# Side-chain swaps in a nanobody designed against BKH40_02755

The target was the nucleoid-associated protein BKH40_02755 from Helicobacter.

Target sequence: MFDPKILQNLMGSVQEQIQNYEDEAKNKVFSTKSGGGLVEVKMNGNGEVIDITIDDELLSDKSSLQVLLISAINEANKEVENLKKESAMSKLKDFNLFT

Starting nanobody, numbered sequentially along the chain: QVQLVESGGGLVQAGGSLRLSCAASGRTFSNYVIGWFRQAQGKEREFVATILTPGGRPYYTNSVKGRFTISRDDATNTVYLQMNSLKPEDTAIYYCAALNPFNGFDFRKAEDYDYWGQGTQVTVSS

Co-folded model of the target and the binder:
Amino acid sequence: MFDPKILQNLMGSVQEQIQNYEDEAKNKVFSTKSGGGLVEVKMNGNGEVIDITIDDELLSDKSSLQVLLISAINEANKEVENLKKESAMSKLKDFNLFT
Amino acid sequence: QVQLVESGGGLVQAGGSLRLSCAASGRTFSNYVIGWFRQAQGKEREFVATILTPGGRPYYTNSVKGRFTISRDDATNTVYLQMNSLKPEDTAIYYCAALNPFNGFDFRKAEDYDYWGQGTQVTVSS
């Protein structure tokens, strides 16, 4: 009943789906803002920060800058987690349609 | 939970001054962004002023710059709005509001604030 080749092929298919997701997610770029635009963080779907924009007036106000950075980064991490959940739900649905 | 109480409103002549206070009851608000909003009769709430941290840079709507000064004292859980050179168009109910800044926010948007005081009336006669 249990065939090692079937398990090995399934594991290979899962590894390919993970790689395909990572390749697609790398191309999904989005930004989050805090303070109405005083700080902006650009991040891709893999959670890699691409750019941070800081209003020059914050460079002399360390405590406000820290608050705004934390805010924008946390929001960006939420977006990555949402994209991962949406991708997983979509792949699960497509898999069920093939079986 | 944060409960906010405004005080210091009243009737004043044009060119006069008032000082509004916002006190948080039973809690520190050092983890919150505190903002002042106002609502004139028949209009939407509009942003007036905020200060993100004690001693941080204040932000004002353009019509009050140079006339209003916001400050905050986290030791007493109080935020102040000193209003000088008052004009009849400053007549409104003034609200103190608080938001948690851990996720994306715009301090100018009333809908981003989770906690609101009951408001204090400011009336400026000509």
């Amino acid at each position: 009943m249990f065939d090692p080749k079937i398990l090995q092929n399934l594991m290979g298919s899962v590894q390919e789906q993970i790689q395909n997701y990572e390749d697609e997610a790398k191309n999904k770029v989005f930004s989050t803002k805090s303070g109405g635009g005083l700080v902006e963080v650009k991040m891709n779907g893999n959670g890699e920060v691409i750019d941070i924009t800081i209003d020059d007036e914050l460079l002399s106000d360390k405590s406000s800058l820290q608050v705004l950075l934390i805010s924008a980064i946390n929001e960006a991490n939420k977006e990555v987690e949402n994209l991962k959940k949406e991708s997983a739900m979509s792949k699960l649905k497509d898999f069920n349609l093939f079986t | 939970q944060v409960q906010l109480v405004e005080s210091g409103g009243g009737l004043v002549q044009a060119g006069g001054s008032l000082r509004l206070s916002c006190a948080a009851s039973g809690r520190t608000f050092s983890n919150y962004v505190i903002g002042w909003f106002r609502q004139a009769q028949g209009k939407e709430r509009e942003f007036v002023a905020t200060i993100l941290t004690p001693g941080g840079r204040p932000y004002y709507t353009n019509s009050v710059k140079g006339r209003f000064t916001i400050s905050r004292d986290d030791a007493t859980n109080t935020v102040y709005l000193q209003m000088n050179s008052l004009k009849p168009e400053d007549t409104a109910i003034y609200y103190c509001a608080a938001l948690n800044p851990f996720n994306g926010f715009d301090f100018r948007k009333a809908e981003d604030y989770d906690y609101w005081g009951q408001g204090t009336q400011v009336t400026v006669s000509s």

All structures and binding effects described here were computed, not measured.

## Trial 1: L52G

Computed binding went down sharply with the CDR2 swap L52G. The leucine had rested against target S64 and L68, and with glycine the nanobody could not be placed reliably. Removing the side chain probably left a gap over the hydrophobic L68. The starting design remained the current lead.

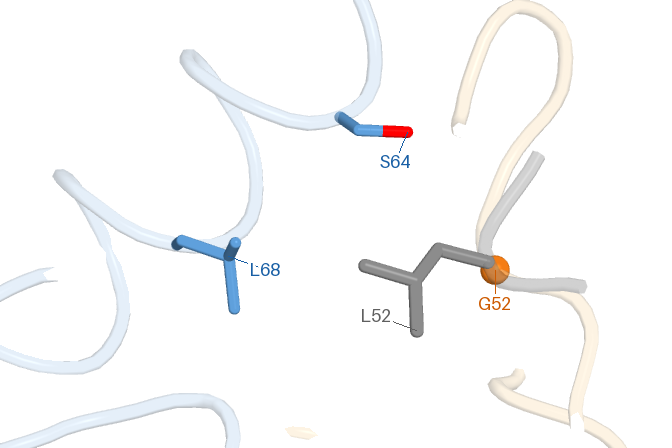
L52G laid onto the earlier pose, with the old residue in gray, the new one in orange, and target S64 and L68 in blue. These views use one predicted model apiece and draw its polar contacts as dashes; the description keeps to bonds found in a majority of the models.

## Trial 2: N103Q

N103Q, in CDR3, was predicted to be neutral. Glutamine kept the backbone hydrogen bond to target S71 and, being a methylene longer, also reached target N74. This added contact brought no evident benefit, and the swap was not retained.

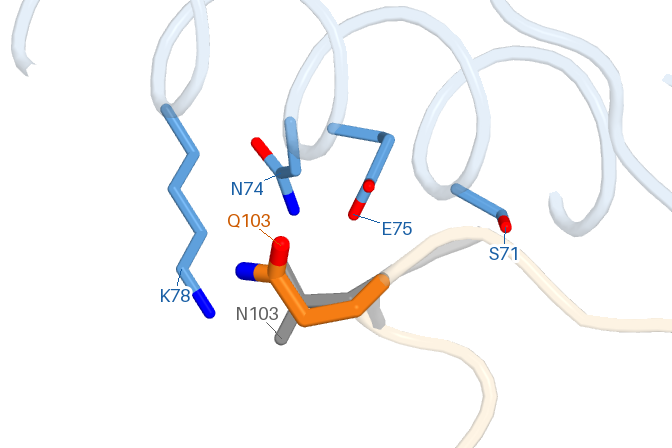
N103Q beside target S71, N74, E75 and K78.

## Trial 3: F105W

The CDR3 variant F105W was expected to be a much weaker binder. F105 had formed backbone hydrogen bonds with target loop residues G35 and G36 while lying against L68 and S71 of a target helix. Tryptophan yielded no dependable complex, suggesting that its larger ring did not fit between loop and helix.

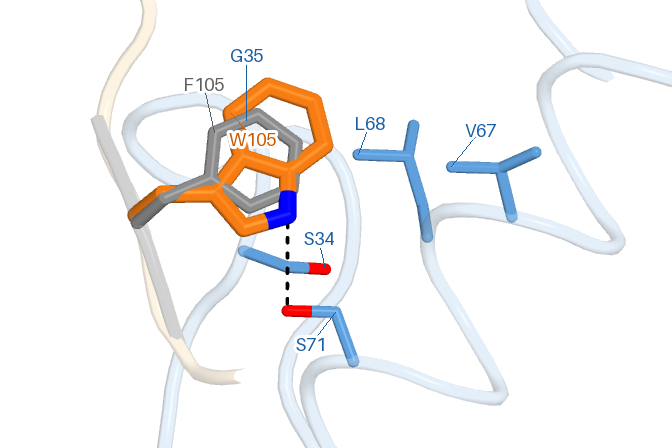
F105W with target S34, G35, V67, L68 and S71.

## Trial 4: T53I

In CDR2, T53I was predicted to be strongly deleterious. Threonine had both touched and hydrogen-bonded to target S63, whereas the variant's binding mode was uncertain. Isoleucine is similarly branched but bulkier and lacks a hydroxyl, so it may have suited this small polar neighbour poorly.

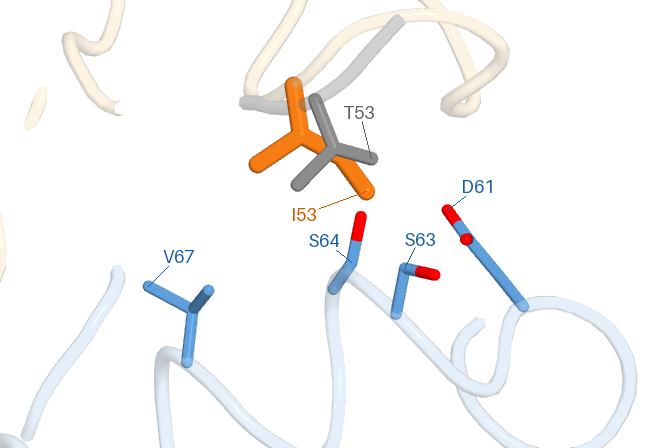
T53I near target D61, S63, S64 and V67.

## Trial 5: G56S/D106G

Together, G56S/D106G sent computed binding steeply down. G56 in CDR2 had only grazed target D61 and S64, while D106 in CDR3 had leaned on target G36. The variant had no trustworthy placement. Crowding at 56 or extra flexibility at 106 was plausible, but neither swap was isolated.

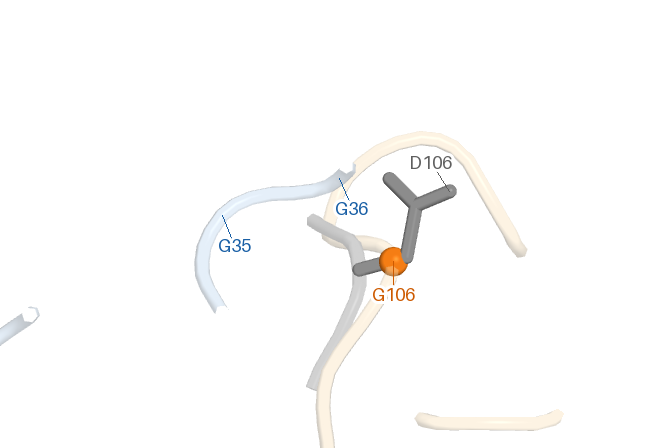
D106G laid onto the earlier pose, with target G35 and G36.

## Trial 6: N103Y

N103Y was predicted to be beneficial, and this variant became the current lead. Tyrosine preserved the backbone hydrogen bond to target S71 and added contact with target N74 and K78. Those residues lie about a helical turn apart, and a broad ring could plausibly cover both, including the hydrocarbon stem of the lysine.

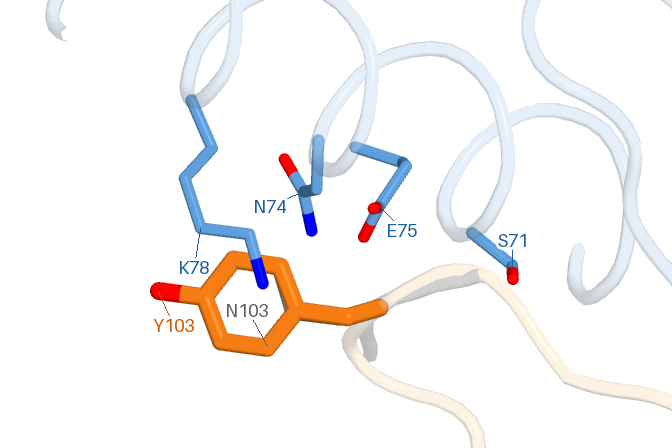
N103Y alongside target S71, N74, E75 and K78.

## Trial 7: F107M

Computed binding was essentially unchanged by the CDR3 swap F107M. Phenylalanine had contacted target G35 and L38, while methionine touched only G35. The contact between this position and L38 therefore seemed dispensable, at least with another hydrophobic side chain in place. The current lead kept F107.

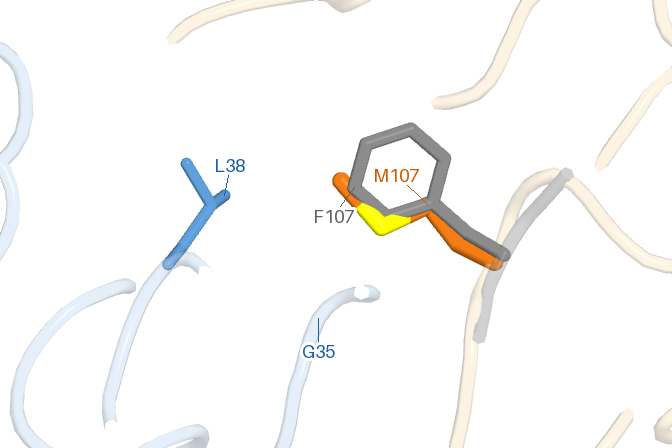
F107M next to target G35 and L38.

## Trial 8: G56R

G56R was predicted to be very harmful. Glycine had made only glancing contact with target D61 and S64, yet the arginine variant could not be positioned with confidence. Any attraction to the acidic D61 was apparently outweighed, perhaps by crowding or by CDR2 needing a backbone shape that glycine adopts most easily.

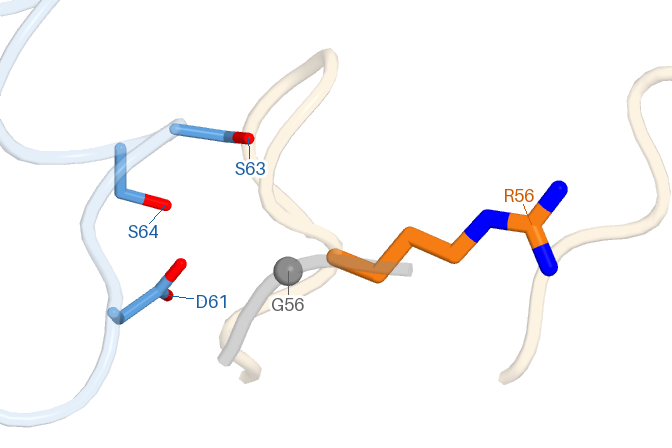
G56R with target D61, S63 and S64.

## Trial 9: F105I

With F105I, computed binding went far down. Isoleucine still touched target L68 and made backbone hydrogen bonds to G35 and S71, but it lost the bond to G36 and the close fit against G35 and S71. Hydrogen bonds from binder T53, P101 and G104 to target S64, S71 and E75, respectively, also disappeared, although binder R108 gained one to the G35 backbone. Taken with F105W, this suggested a site selective for the size and flat shape of phenylalanine.

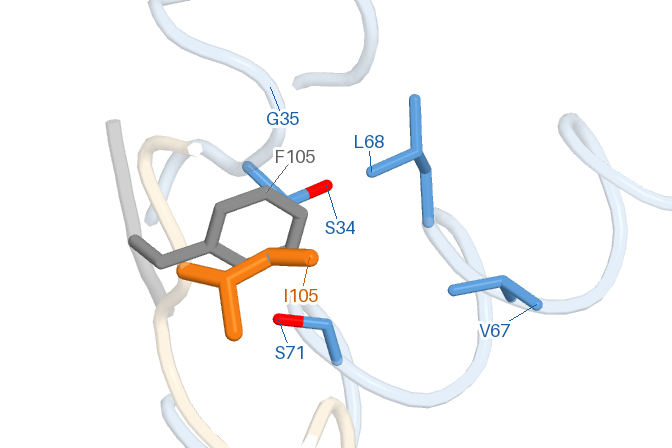
F105I among target S34, G35, V67, L68 and S71.

## Trial 10: Y103E

A much weaker binder was expected from Y103E. Glutamate kept the backbone bond to target S71 and formed a salt bridge with K78, but it gave up the ring's contacts and sat near the like charge of target E75. Binder G104 also lost its backbone bond to E75. The salt bridge apparently could not repay these costs on a patch of mixed charge.

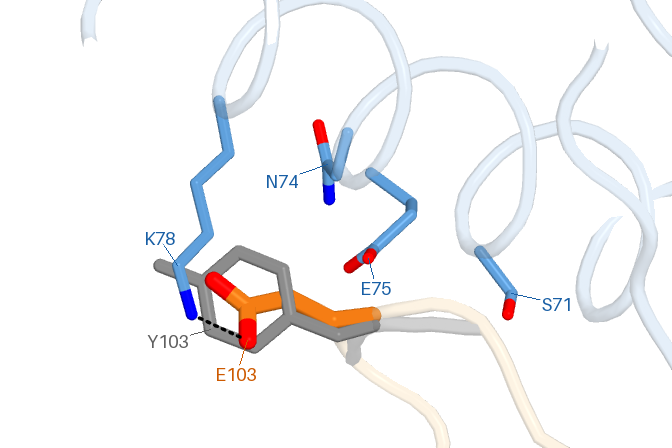
Y103E near target S71, N74, E75 and K78.

## Trial 11: Y103S

Y103S was predicted to be highly deleterious. Serine retained the backbone bond to target S71 and hydrogen-bonded to K78, but no longer covered N74 and K78. Binder T53 also lost its bond to target S64. As with glutamate, a polar link to the lysine seemed a poor substitute for aromatic surface.

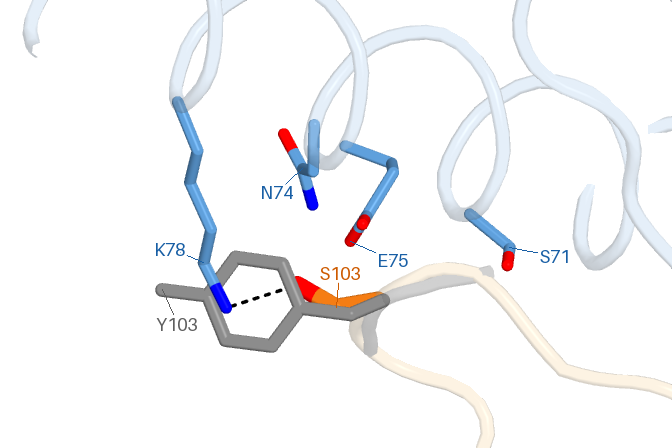
Y103S with target S71, N74, E75 and K78.

## Trial 12: D106I/F107M

Computed binding went down greatly with D106I/F107M. The original pair had lain against target G35, G36 and L38, and no reliable arrangement emerged for the variant. Since F107M alone was predicted to be harmless in the same background, D106I was the likelier cause, by itself or in combination. A branched hydrophobic residue may have fitted poorly against the target's glycine loop.

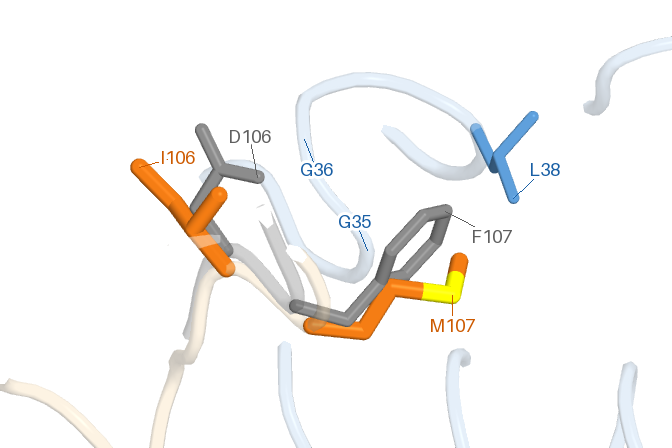
D106I/F107M beside target G35, G36 and L38.

## Trial 13: L52A/F105Q

The pair L52A/F105Q was predicted to be severely harmful. Both original side chains had touched target L68, and the modelled complex became unreliable without them. Shortening one and making the other polar probably stripped hydrophobic cover from that leucine, although their separate contributions were unknown.

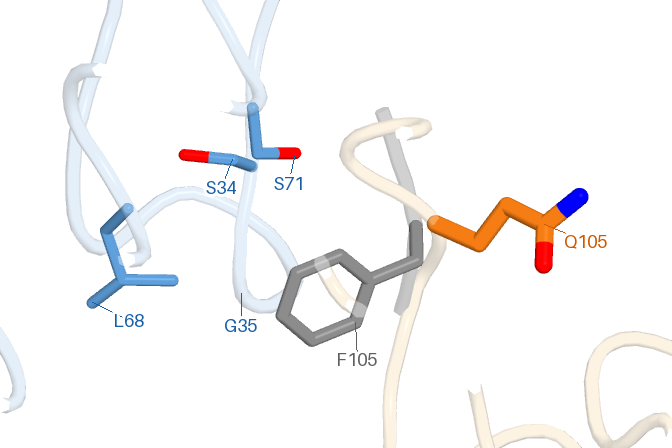
F105Q laid onto the earlier pose, with target S34, G35, L68 and S71.

## Trial 14: L52M/R57T

Computed binding went up with the CDR2 pair L52M/R57T, which joined N103Y in the current lead. Methionine kept contact with target L68 but not S64. Threonine gave up the arginine's contact with target E57, retained the backbone bond to target D61, and added a further hydrogen bond to it, as suits a hydroxyl beside an aspartate.

CDR3 contacts also shifted. Binder F105 gained a backbone bond to target S34 and contact with V67, while binder P101, Y103 and G104 lost backbone bonds to target S71, though the link between the G104 and S71 backbones survived. The net gain could not be assigned to either swap.

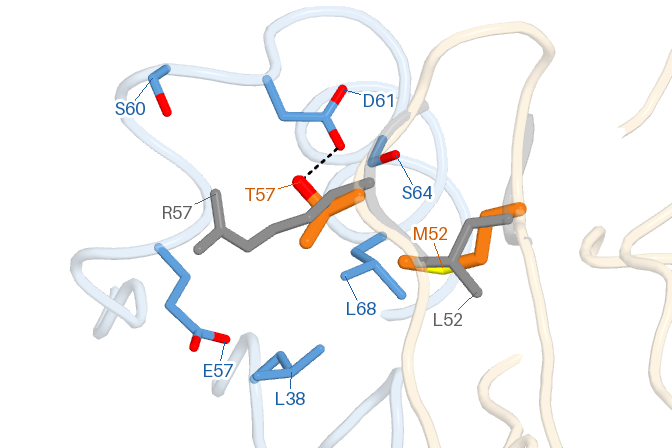
L52M/R57T with target L38, E57, S60, D61, S64 and L68.

## Trial 15: Y103A

The Y103A variant was expected to be a weaker binder. Contact with target N74 and K78 vanished, as did the bond from binder F105 to target S34, while binder residues 103 and 104 regained backbone bonds to target S71. The ring again appeared to matter more than those bonds. The contacts did not explain why alanine cost less than serine had in the earlier background.

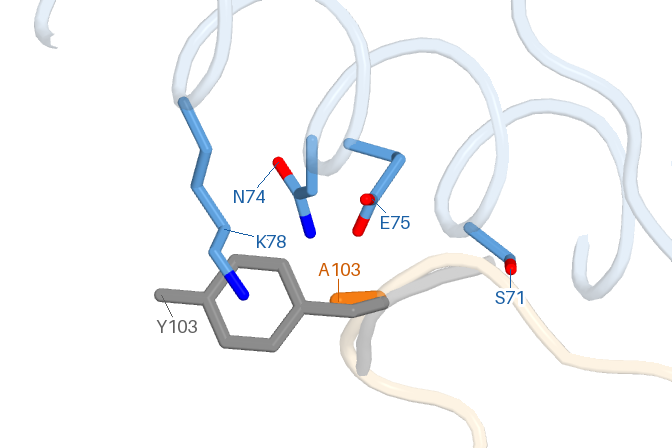
Y103A next to target S71, N74, E75 and K78.

## Trial 16: G104A

G104A, in CDR3, was predicted to be helpful and was carried into the current lead. Alanine preserved the backbone bonds to target S71 and E75 and newly nestled against S34 and E75. Its methyl group probably filled a small space between the target's strand and helix, and may have stiffened the binder loop. Elsewhere, binder Y59 gained a hydrogen bond to target E57.

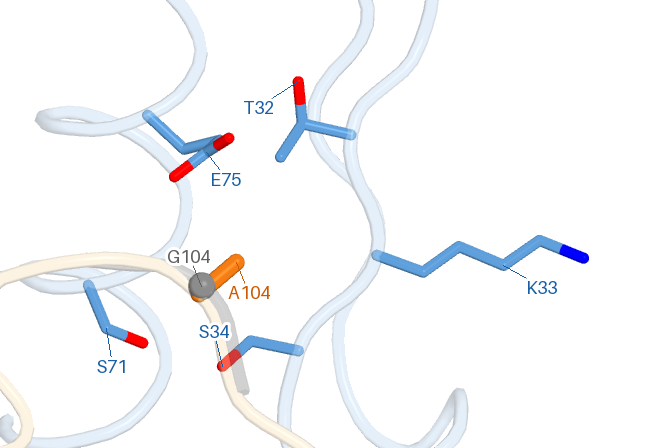
G104A among target T32, K33, S34, S71 and E75.

## Trial 17: P101D

The CDR3 swap P101D drove computed binding sharply down. Proline had sat against target V67, and the aspartate variant lacked a well-supported binding mode. A charge beside valine would be unfavourable, and losing the proline ring may also have loosened the loop.

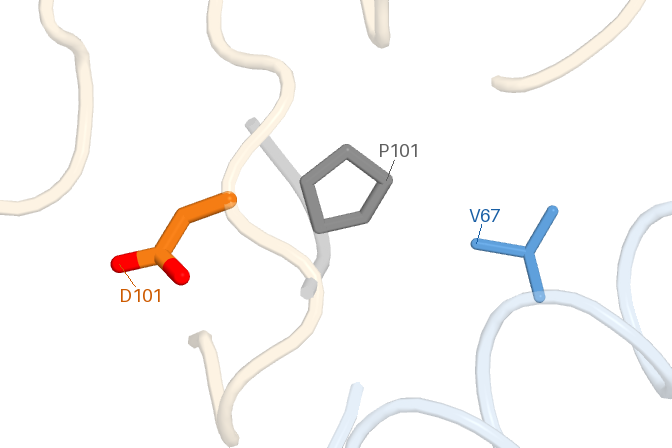
P101D beside target V67.

## Trial 18: T57H

T57H was predicted to be harmless but offered no gain, so the current lead kept threonine. Histidine maintained the backbone bond to target D61 and replaced the side-chain hydrogen bond with surface contact. Arginine, threonine and histidine all shared that backbone bond, which may explain the tolerance of this position.

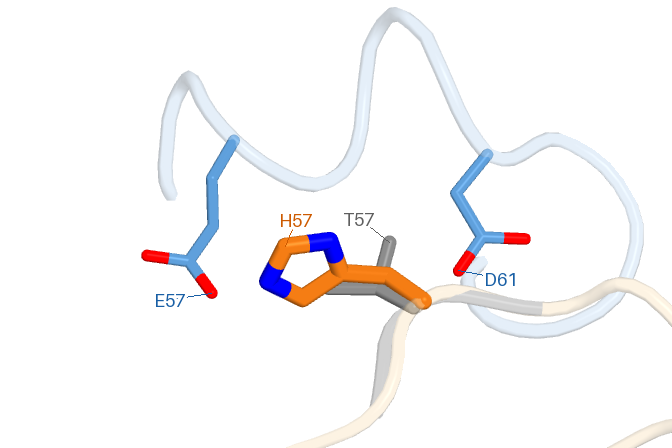
Binder T57H with target E57 and D61.

## The best design and what the predictions favor

The best design carried L52M/R57T/N103Y/G104A. Its interface was modelled with confidence, and it was expected to be a much stronger binder than the starting nanobody.

Final sequence: QVQLVESGGGLVQAGGSLRLSCAASGRTFSNYVIGWFRQAQGKEREFVATIMTPGGTPYYTNSVKGRFTISRDDATNTVYLQMNSLKPEDTAIYYCAALNPFYAFDFRKAEDYDYWGQGTQVTVSS

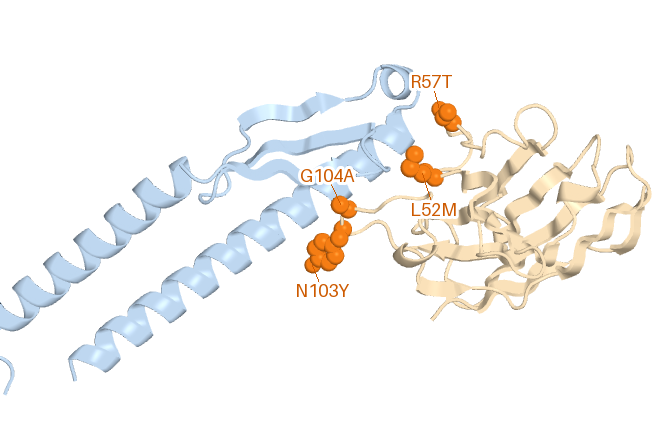
The final complex, with the target in pale blue, the binder in pale orange, and side chains that differ from the start as orange spheres.

The predictions favored a CDR3 that bridged the target's S34 to L38 segment and its helical face from V67 to K78. On the binder, this meant proline at 101 against target V67, an aromatic ring at 103 across N74, E75 and K78, and a small methyl group at 104 between S34 and E75. Phenylalanine was preferred at binder 105, where it covered target V67, L68 and S71 while its backbone held S34 and G35. Binder D106 was best retained, though it was changed only in pairs, and 107 accepted either phenylalanine or methionine.

In CDR2, the predictions favored a sizeable hydrophobic residue at 52 against target L68, threonine at 53 to bond with target S63 and S64, and glycine at 56. Threonine or histidine served at 57 beside target D61. Binder Y59 and F102 also lay in the interface but were never varied.

The swaps to avoid, by these predictions, were those that removed the side chain at 52, made 53 purely hydrophobic, added bulk at 56, reshaped 105, shrank the tyrosine at 103, or placed an acidic residue at 101 or 103. Overall, the models favored closely fitted side-chain surface against the target helix, and an added hydrogen bond or salt bridge was generally a poor replacement for it.